# Fitting a minibinder to an HxlR family regulator

A tryptophan stood out on one helix of our target, a bacterial transcriptional regulator of the HxlR family. Its broad ring lay among hydrophobic side chains, with acidic ones across the site. Against this surface we began with a helical minibinder of 77 residues.

The target's sequence: MSTPEQSTTIPYQERTLQSTTSPNTILDHLEHESTIGTTPTTACPIEHTMDIIGGKWTFLILRELFYGTKRFGELERSLHGISPRTLSLRLKELEQRHIIQRTVFSEIPPHVEYSLTEMGLTLRPIFDAMKDWGTTWNVMGATHE

The starting binder's sequence: SLEMPREIILEEYRKAKDDPEKFKKFAIRALGALLYLMLEYGEDPEDRKLIYKYAREWDQMVREFAAKMAAKAAAAQ

A model of the two together, with the target as the first chain:
Amino acid sequence: MSTPEQSTTIPYQERTLQSTTSPNTILDHLEHESTIGTTPTTACPIEHTMDIIGGKWTFLILRELFYGTKRFGELERSLHGISPRTLSLRLKELEQRHIIQRTVFSEIPPHVEYSLTEMGLTLRPIFDAMKDWGTTWNVMGATHE
Amino acid sequence: SLEMPREIILEEYRKAKDDPEKFKKFAIRALGALLYLMLEYGEDPEDRKLIYKYAREWDQMVREFAAKMAAKAAAAQ
């Protein structure tokens, strides 16, 4: 009996695998809370994750940062309709939660870039799953309008 | 509709609830579905309530899995 070859032959995560003891992935958070038992405030890791990354603007910011490091103006232009105040608040929240990092480059004048932290990069499988769902469901509504 | 993603996720849970590797994949897909639903339907307050109801339902599945794994570990020592 041969093994299923298309899904197990080349795990795409080969370079991420070297961090199996890595500290704070979202998935490790879910497993950690599952194994220890939890208080009521920590008993809902899925809901907690949704509170952090489930907002429209938060999702769109993170999606942009998977494509690479961005300056504030680049994010503002890509996120049509966001106010600079809303963008600034969302970036601050993500930074405080250690999902993104803000890097100041010393030049004159200094410029600032935003990028995903190592923990933020662990969100990729969830975003990939979300995109797969979007593809599946948008096909049923395919239109030419 | 919100019903189809829920049905698919529940089937994934049934297939995965006793296998830690499959359960991790279920959790990833469940979060992906919730994120998709929030992006597409999350501005409607009624839809948002339902999406979070699903999130709490699936958190219950995580707790049940954790309890099962803890019981297995205790029995194996």
């Amino acid at each position: 009996m041969s093994t299923p070859e298309q899904s197990t032959t080349i795990p795409y995560q080969e370079r991420t695998l070297q961090s199996t003891t890595s500290p704070n992935t979202i998935l490790d958070h879910l497993e950690h809370e599952s194994t220890i038992g939890t208080t009521p405030t920590t008993a809902c890791p899925i809901e907690h994750t949704m509170d952090i990354i489930g907002g429209k603007w938060t999702f769109l910011i993170l999606r942009e940062l998977f494509y690479g490091t961005k300056r504030f103006g680049e994010l503002e232009r890509s996120l049509h309709g966001i106010s600079p105040r809303t963008l600034s608040l969302r970036l601050k929240e993500l930074e405080q939660r250690h999902i993104i990092q803000r890097t100041v480059f010393s030049e004159i004048p200094p410029h600032v870039e935003y990028s995903l932290t190592e923990m933020g990069l662990t969100l990729r499988p969830i975003f990939d799953a979300m995109k797969d769902w979007g593809t599946t469901w948008n096909v049923m509504g395919a239109t030419h309008e | 509709s919100l019903e189809m993603p829920r049905e698919i996720i529940l089937e994934e849970y049934r297939k995965a609830k006793d296998d830690p590797e499959k359960f991790k994949k279920f959790a990833i897909r469940a979060l992906g579905a919730l994120l998709y639903l929030m992006l597409e339907y999350g501005e409607d307050p009624e839809d948002r309530k339902l999406i979070y109801k699903y999130a709490r339902e699936w958190d219950q599945m995580v707790r049940e899995f954790a309890a099962k794994m803890a019981a297995k570990a205790a029995a194996a020592q």

Every structure and outcome here came from a computer model, so take them as plausible but untested predictions. In each trial, a script made one or more swaps in the parent sequence, meaning the best design up to that point.

## Around the target's Trp133 and Met50

The first trial combined I9F, L34V, Y36F and A66V. The binder's Ile9, on helix 1, lay against the target's Trp133. On helix 2, Leu34 met the target's Met50, and Tyr36 covered its Trp133, Gly134 and Trp137. Ala66, on helix 3, had no lasting partner. Judged against the parent sequence, the variant's predicted hold was looser. Every position kept its partners, so the contacts offered no explanation.

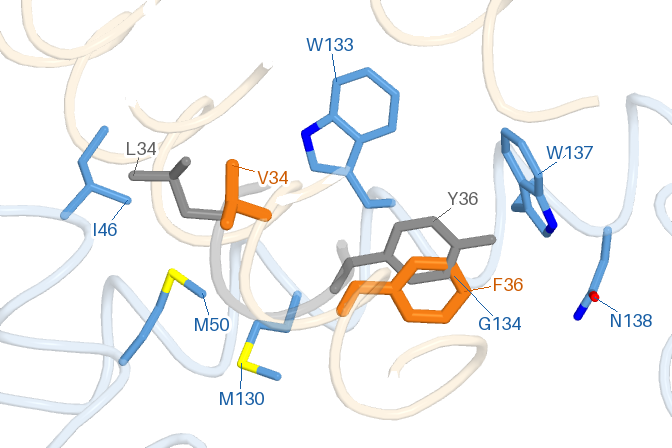
Y36F and L34V near the target's Met50, Trp133 and Trp137, with old side chains gray, new ones orange and target residues blue. The close-ups each come from a single predicted structure, whose polar contacts are dashed; the description keeps to bonds found in a majority of the models.

Next came Y52H, on helix 3, where the tyrosine rested on the target's Glu47 and Met50 and hydrogen-bonded to its Asp51. With this swap, predicted binding persisted essentially unchanged. Histidine kept those partners and added a hydrogen bond to Glu47, while the binder's Ile51 settled onto Met50. Either polar ring apparently suited this acidic patch.

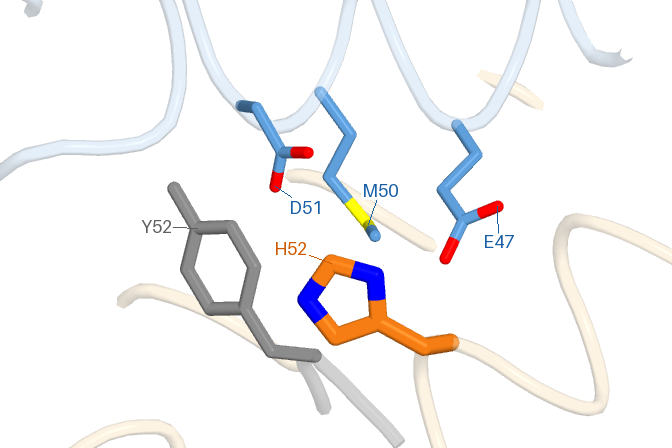
Y52H beside the target's Glu47, Met50 and Asp51.

I9L changed the isoleucine lying on the target's Trp133. The variant was predicted to bind about as well. Leucine met the same ring, and the binder's Lys24 picked up the target's Leu27. Two similarly sized hydrophobic side chains seemed interchangeable here.

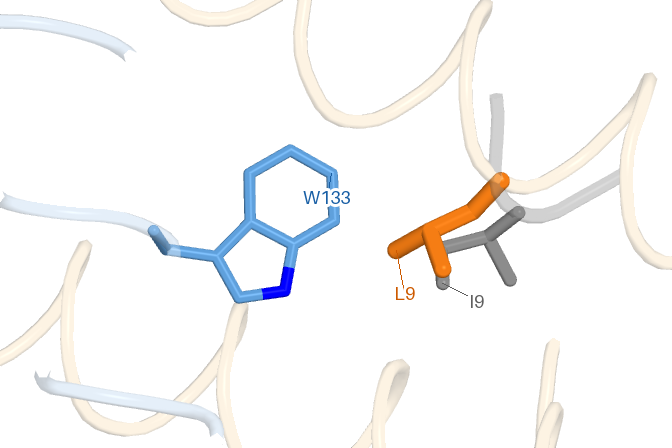
I9L beside the target's Trp133.

Then came A33E, Y36W, R56N and V62Y together. The binder's Ala33 and Tyr36 both touched the target's Trp133; on helix 3, Arg56 formed a salt bridge with the target's Glu47, and Val62 grazed its Ile46. The predicted hold was far looser, and the model could not place the binder reliably. Putting a charge against the tryptophan or losing the salt bridge could have been costly, but the swaps were not separated.

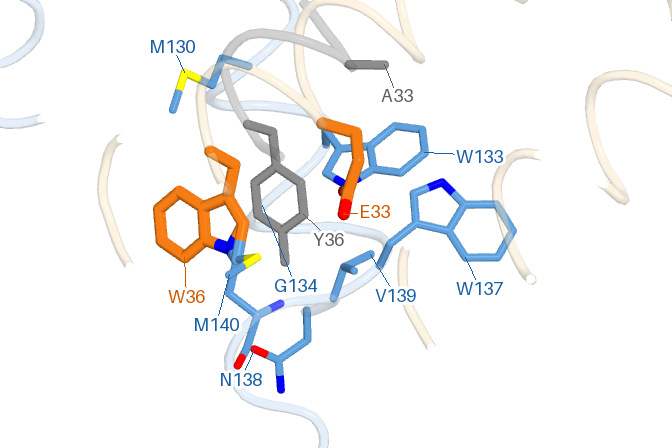
Y36W and A33E near the target's Met130, Trp133 and Trp137.

L34F enlarged the helix 2 leucine that met the target's Met50. With it, the computed grip weakened. Phenylalanine reached the target's Ile46 as well as Met50, so touching more did not mean fitting better. Perhaps the rigid ring sat less comfortably than leucine.

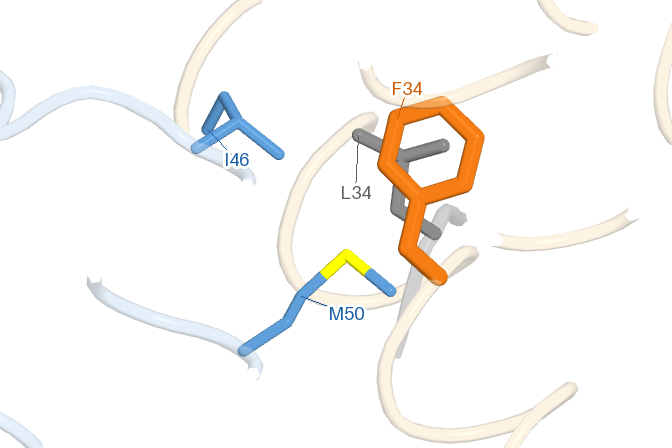
L34F beside the target's Ile46 and Met50.

One helical turn along, M38I replaced another side chain resting on the target's Met50. This variant was predicted to bind far worse, and no dependable arrangement of the complex emerged. Methionine is long and flexible, whereas isoleucine branches beside the backbone, so I suspect that shape mattered more than hydrophobicity alone.

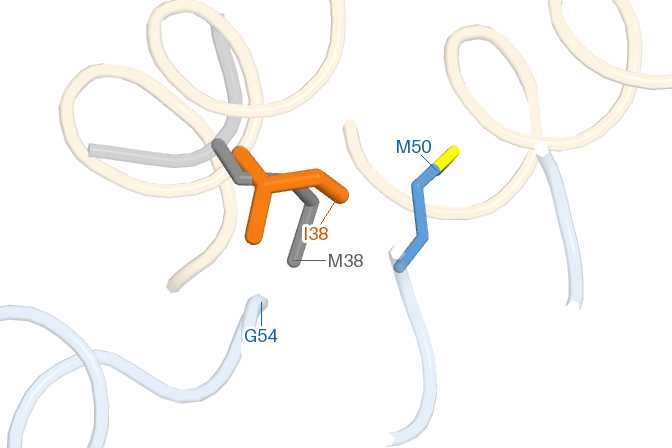
M38I beside the target's Met50 and Gly54.

## The middle of helix 2 and its flanks

A33G removed the methyl group that the binder's Ala33 pressed against the target's Trp133. Judged against the parent sequence, the predicted hold was firmer, and this variant became the new parent. Glycine only brushed the ring. It usually makes a helix less stable, but here the extra room may have let helix 2 settle more comfortably against the tryptophan.

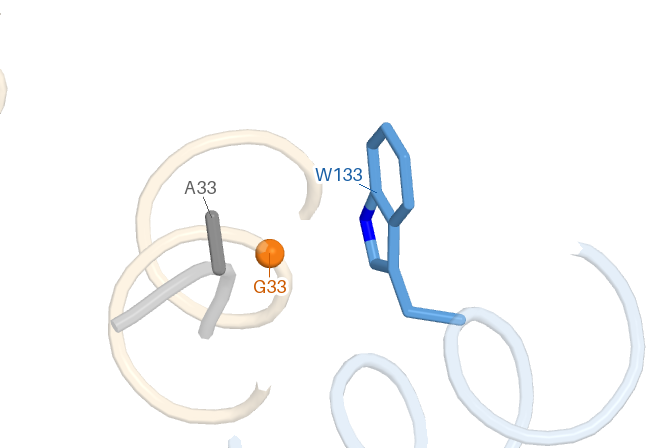
A33G beside the target's Trp133.

R29Y changed an arginine that lay along the target's Trp133 and hydrogen-bonded to it through the backbone. In the model, binding held steady, so the parent stayed. Tyrosine preserved both interactions, although the binder's Arg63 lost a salt bridge to the target's Glu31. A backbone bond needs no particular side chain, which may explain the tolerance.

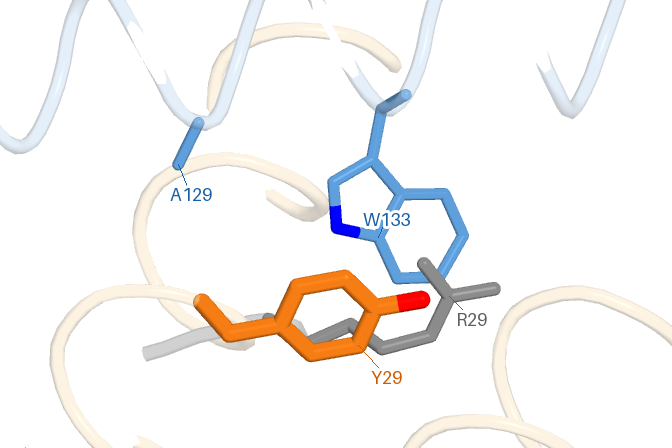
R29Y near the target's Ala129 and Trp133.

Y36W was then tried alone, at the tyrosine covering the target's Trp133, Gly134 and Trp137. The variant was predicted to bind worse. The larger ring kept the same partners, while the binder's Tyr52 traded packing on the target's Asp51 for Met50. That hinted at a small readjustment, without clearly explaining the loss.

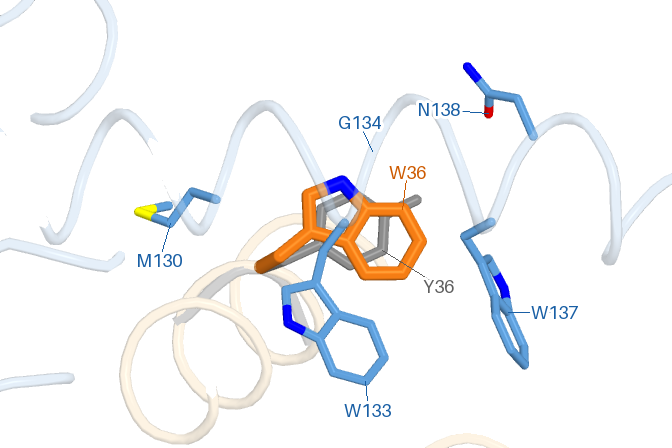
Y36W near the target's Trp133, Gly134 and Trp137.

G32Y put a ring on helix 2 where glycine lightly touched the target's Ile126, Ala129, Met130 and Trp133. The predicted hold was far looser, with no trustworthy placement of the binder. The backbone here faced the target's helix closely, and there was probably no room for tyrosine.

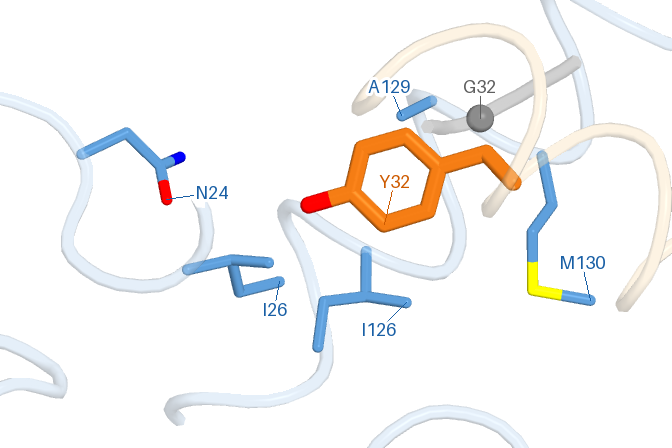
G32Y near the target's Ile126, Ala129 and Met130.

## Across the tryptophan face and helix 3

The next trial joined I8W, A27W, R56Y and R63H. The binder's Ile8, on helix 1, touched the target's Trp133 and Met140, and Ala27, on helix 2, met its Pro23. Arg56 lay on the target's Cys44 and paired with its Glu47, while Arg63 paired with its Glu31. With these swaps, predicted binding weakened drastically, and the model found no convincing complex. Added bulk, the loss of both salt-bridging arginines, or the two together could have been responsible.

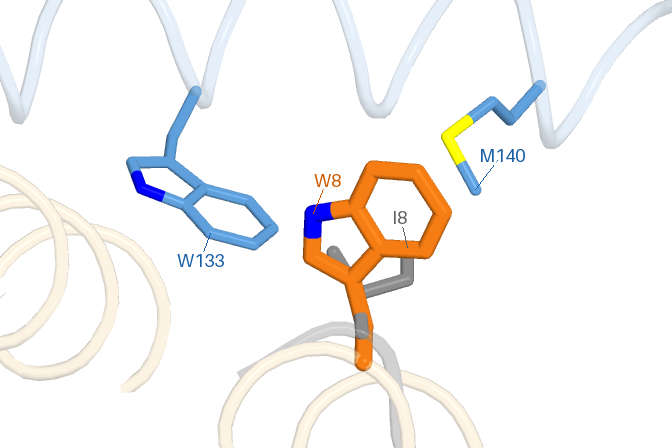
I8W near the target's Trp133 and Met140, with the variant laid onto the earlier design's pose.

Then R29Y and Y36W returned, alongside W58L and V62H. The binder's Arg29 and Tyr36 lay on the target's Trp133. On helix 3, Trp58 touched the target's Pro23, Leu27 and Ile46, and Val62 skimmed its Asn24. The variant was predicted to bind better, and all four swaps entered the parent sequence.

Tyr29 and Trp36 kept their predecessors' partners. Leu58 retained only the target's Ile46, which His62 grazed, and the binder's Asp59 gained the target's Cys44. Some contacts vanished, including a salt bridge from the binder's Arg48 to the target's Asp51. Alone, R29Y had been neutral and Y36W unfavorable, so the gain plausibly came from the helix 3 swaps or from the combination.

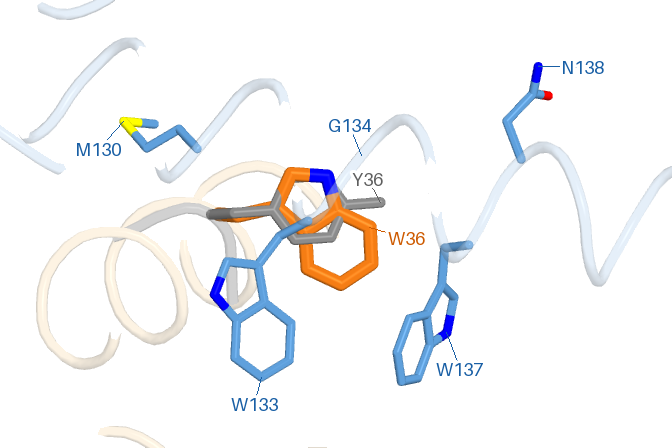
Y36W near the target's Met130, Trp133, Gly134 and Trp137.

## The target's Ile46, Met50 and Ile126

I8V, L31R, A55D and R63E came next. The binder's Ile8 touched the target's Trp133, and Leu31, on helix 2, its Ile126. On helix 3, Ala55 sat on the target's Ile46, and Arg63 brushed its Ala43 and Pro45. Judged against the parent sequence, the predicted hold was much looser.

The binder shifted. Val8 kept Trp133, but Arg31 only skimmed Ile46 and Ile126, Asp55 lay against Cys44 and Ile46, and Glu63 had no stable partner. The binder's Leu34, Leu35 and Met38 lost the target's Met50, Ile53 and Gly54 respectively, though the leucines found other contacts. Charges facing hydrophobic surface were a likely, though unisolated, cause.

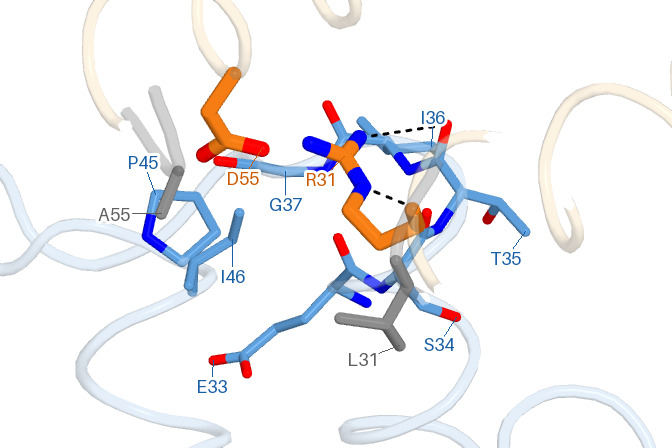
L31R and A55D near the target's Pro45 and Ile46.

Y29F, L35E, M38N and L39F all fell on helix 2. Tyr29 lay on the target's Trp133, Leu35 among its Met50, Ile53 and Met130, Met38 on its Met50 and Gly54, and Leu39 on its Lys56 and Phe59. With these swaps, modelled binding weakened sharply. Both phenylalanines kept the old partners. So did Glu35, which added a hydrogen bond to the Met50 backbone, while Asn38 lost Gly54. One bond probably could not repay the cost of burying polar groups, though no single swap could be blamed.

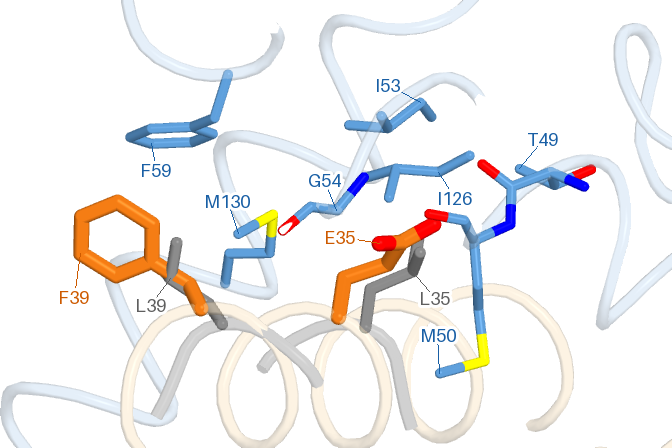
L35E and L39F near the target's Met50, Ile53, Phe59 and Met130.

## Along helix 2 and its neighbors

Y29W enlarged the binder's ring lying on the target's Trp133. The variant was predicted to bind about as well. The packing and backbone hydrogen bond survived, although the binder's Ile8 lost touch with Trp133. Again, position 29 seemed to accept different large side chains.

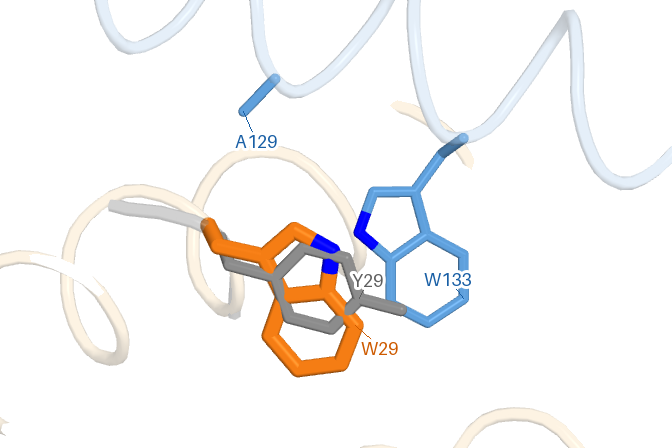
Y29W near the target's Ala129 and Trp133, with the old binder laid onto the new pose.

Another trial combined I28F, L35A, A55V and R56Y. The binder's Ile28 touched the target's Pro23, Pro125 and Ile126, and Leu35 its Met50, Ile53 and Met130. Ala55 met the target's Ile46, and Arg56 its Glu47. The predicted hold was far looser. The binder moved, with Phe28 exchanging Pro23 for Leu27, Val55 spreading onto Glu47 and Met50, and Tyr56 finding no regular partner. Ala35 kept its neighbors but presumably filled the space poorly, one of several possible causes.

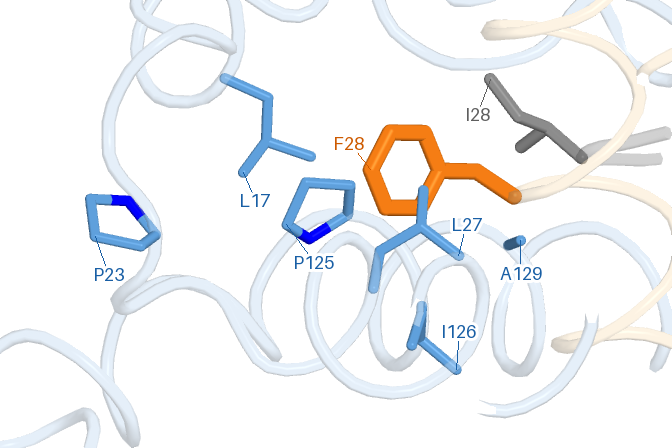
I28F near the target's Pro23, Leu27, Pro125 and Ile126.

G33F, L35T, A55S and R56H followed. The binder's Gly33 brushed the target's Trp133, Leu35 sat in the patch around its Met130, and Ala55 and Arg56 met its Ile46 and Glu47. Together, the swaps greatly weakened predicted binding, leaving the binder's position uncertain. A ring at position 33 may have crowded the tryptophan, but the smaller, more polar Thr35 was also suspect.

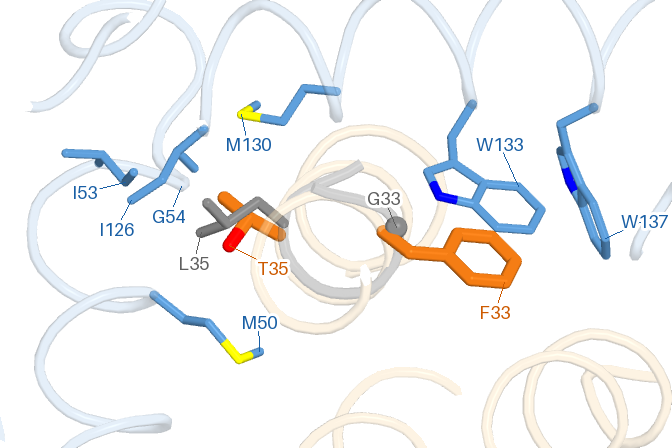
L35T and G33F near the target's Met50, Ile53, Met130 and Trp133.

I51R changed a helix 3 isoleucine that only just reached the target's Met50. The variant was predicted to bind worse. Arginine made the same glancing contact, so the interface gave no clear reason.

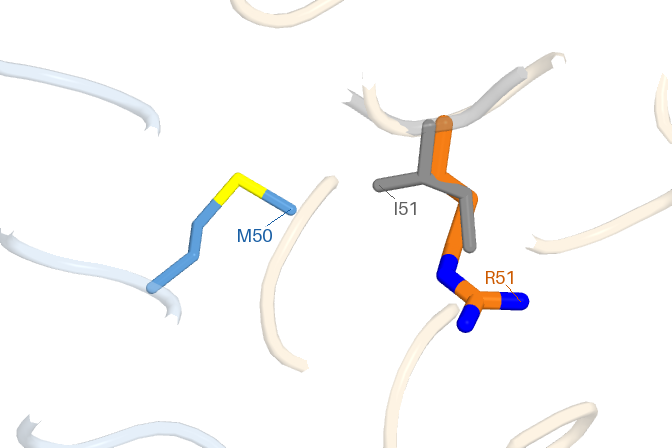
I51R beside the target's Met50.

Then came Y29L, G33L, W36Y and L58M. The binder's Tyr29 and Trp36 lay on the target's Trp133, Gly33 grazed it, and Leu58 rested on the target's Ile46. Judged against the parent sequence, the predicted hold was much looser. Each replacement kept its partners, with Leu33 now pressing on Trp133. Helix 3 gained contacts, but the binder's Pro5 and Ile9 lost that tryptophan. Leu33 may have wedged helix 1 away from it, although it was never tested alone.

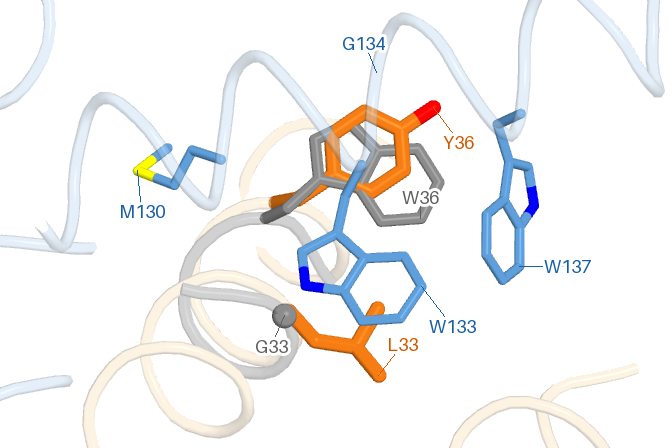
W36Y and G33L near the target's Trp133, Gly134 and Trp137.

## What this target wants

The best design carried A33G together with R29Y, Y36W, W58L and V62H. It was predicted to bind far better than the starting design, with a confidently modelled interface.

Its sequence: SLEMPREIILEEYRKAKDDPEKFKKFAIYALGGLLWLMLEYGEDPEDRKLIYKYARELDQMHREFAAKMAAKAAAAQ

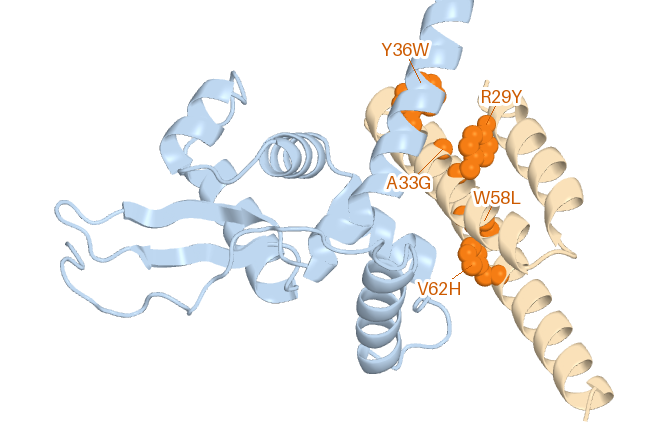
The final complex, with the target pale blue, the binder pale orange and side chains that differ from the start as orange spheres.

The predictions favored a close wrap around the target's Trp133 and Trp137, using the binder's Met4, Pro5, Ile8 and Ile9, a large side chain at 29 and an aromatic ring at 36. Tryptophan at 36 appeared in an improvement only alongside other swaps. Glycine was favored at both 32 and 33, apparently to leave room for the target's helix.

Along the rest of helix 2, the favored designs kept aliphatic side chains: Ile28 and Leu31 on the target's Ile126, Leu34, Leu35 and Met38 around its Met50, and Leu39 on its Phe59. On helix 3, they placed a hydrogen-bonding ring at 52 and arginine at 56 by the target's Glu47 and Asp51, with Ala55 and Leu58 on its Ile46.

Single swaps argued against bulk at binder position 32, phenylalanine at 34, isoleucine at 38 and arginine at 51. Combined swaps suggested, less securely, avoiding large residues at 33, charges at 31 and 55, small or polar residues at 35, and the loss of Arg56. Throughout, the predictions seemed to reward a comfortable fit more than additional contacts.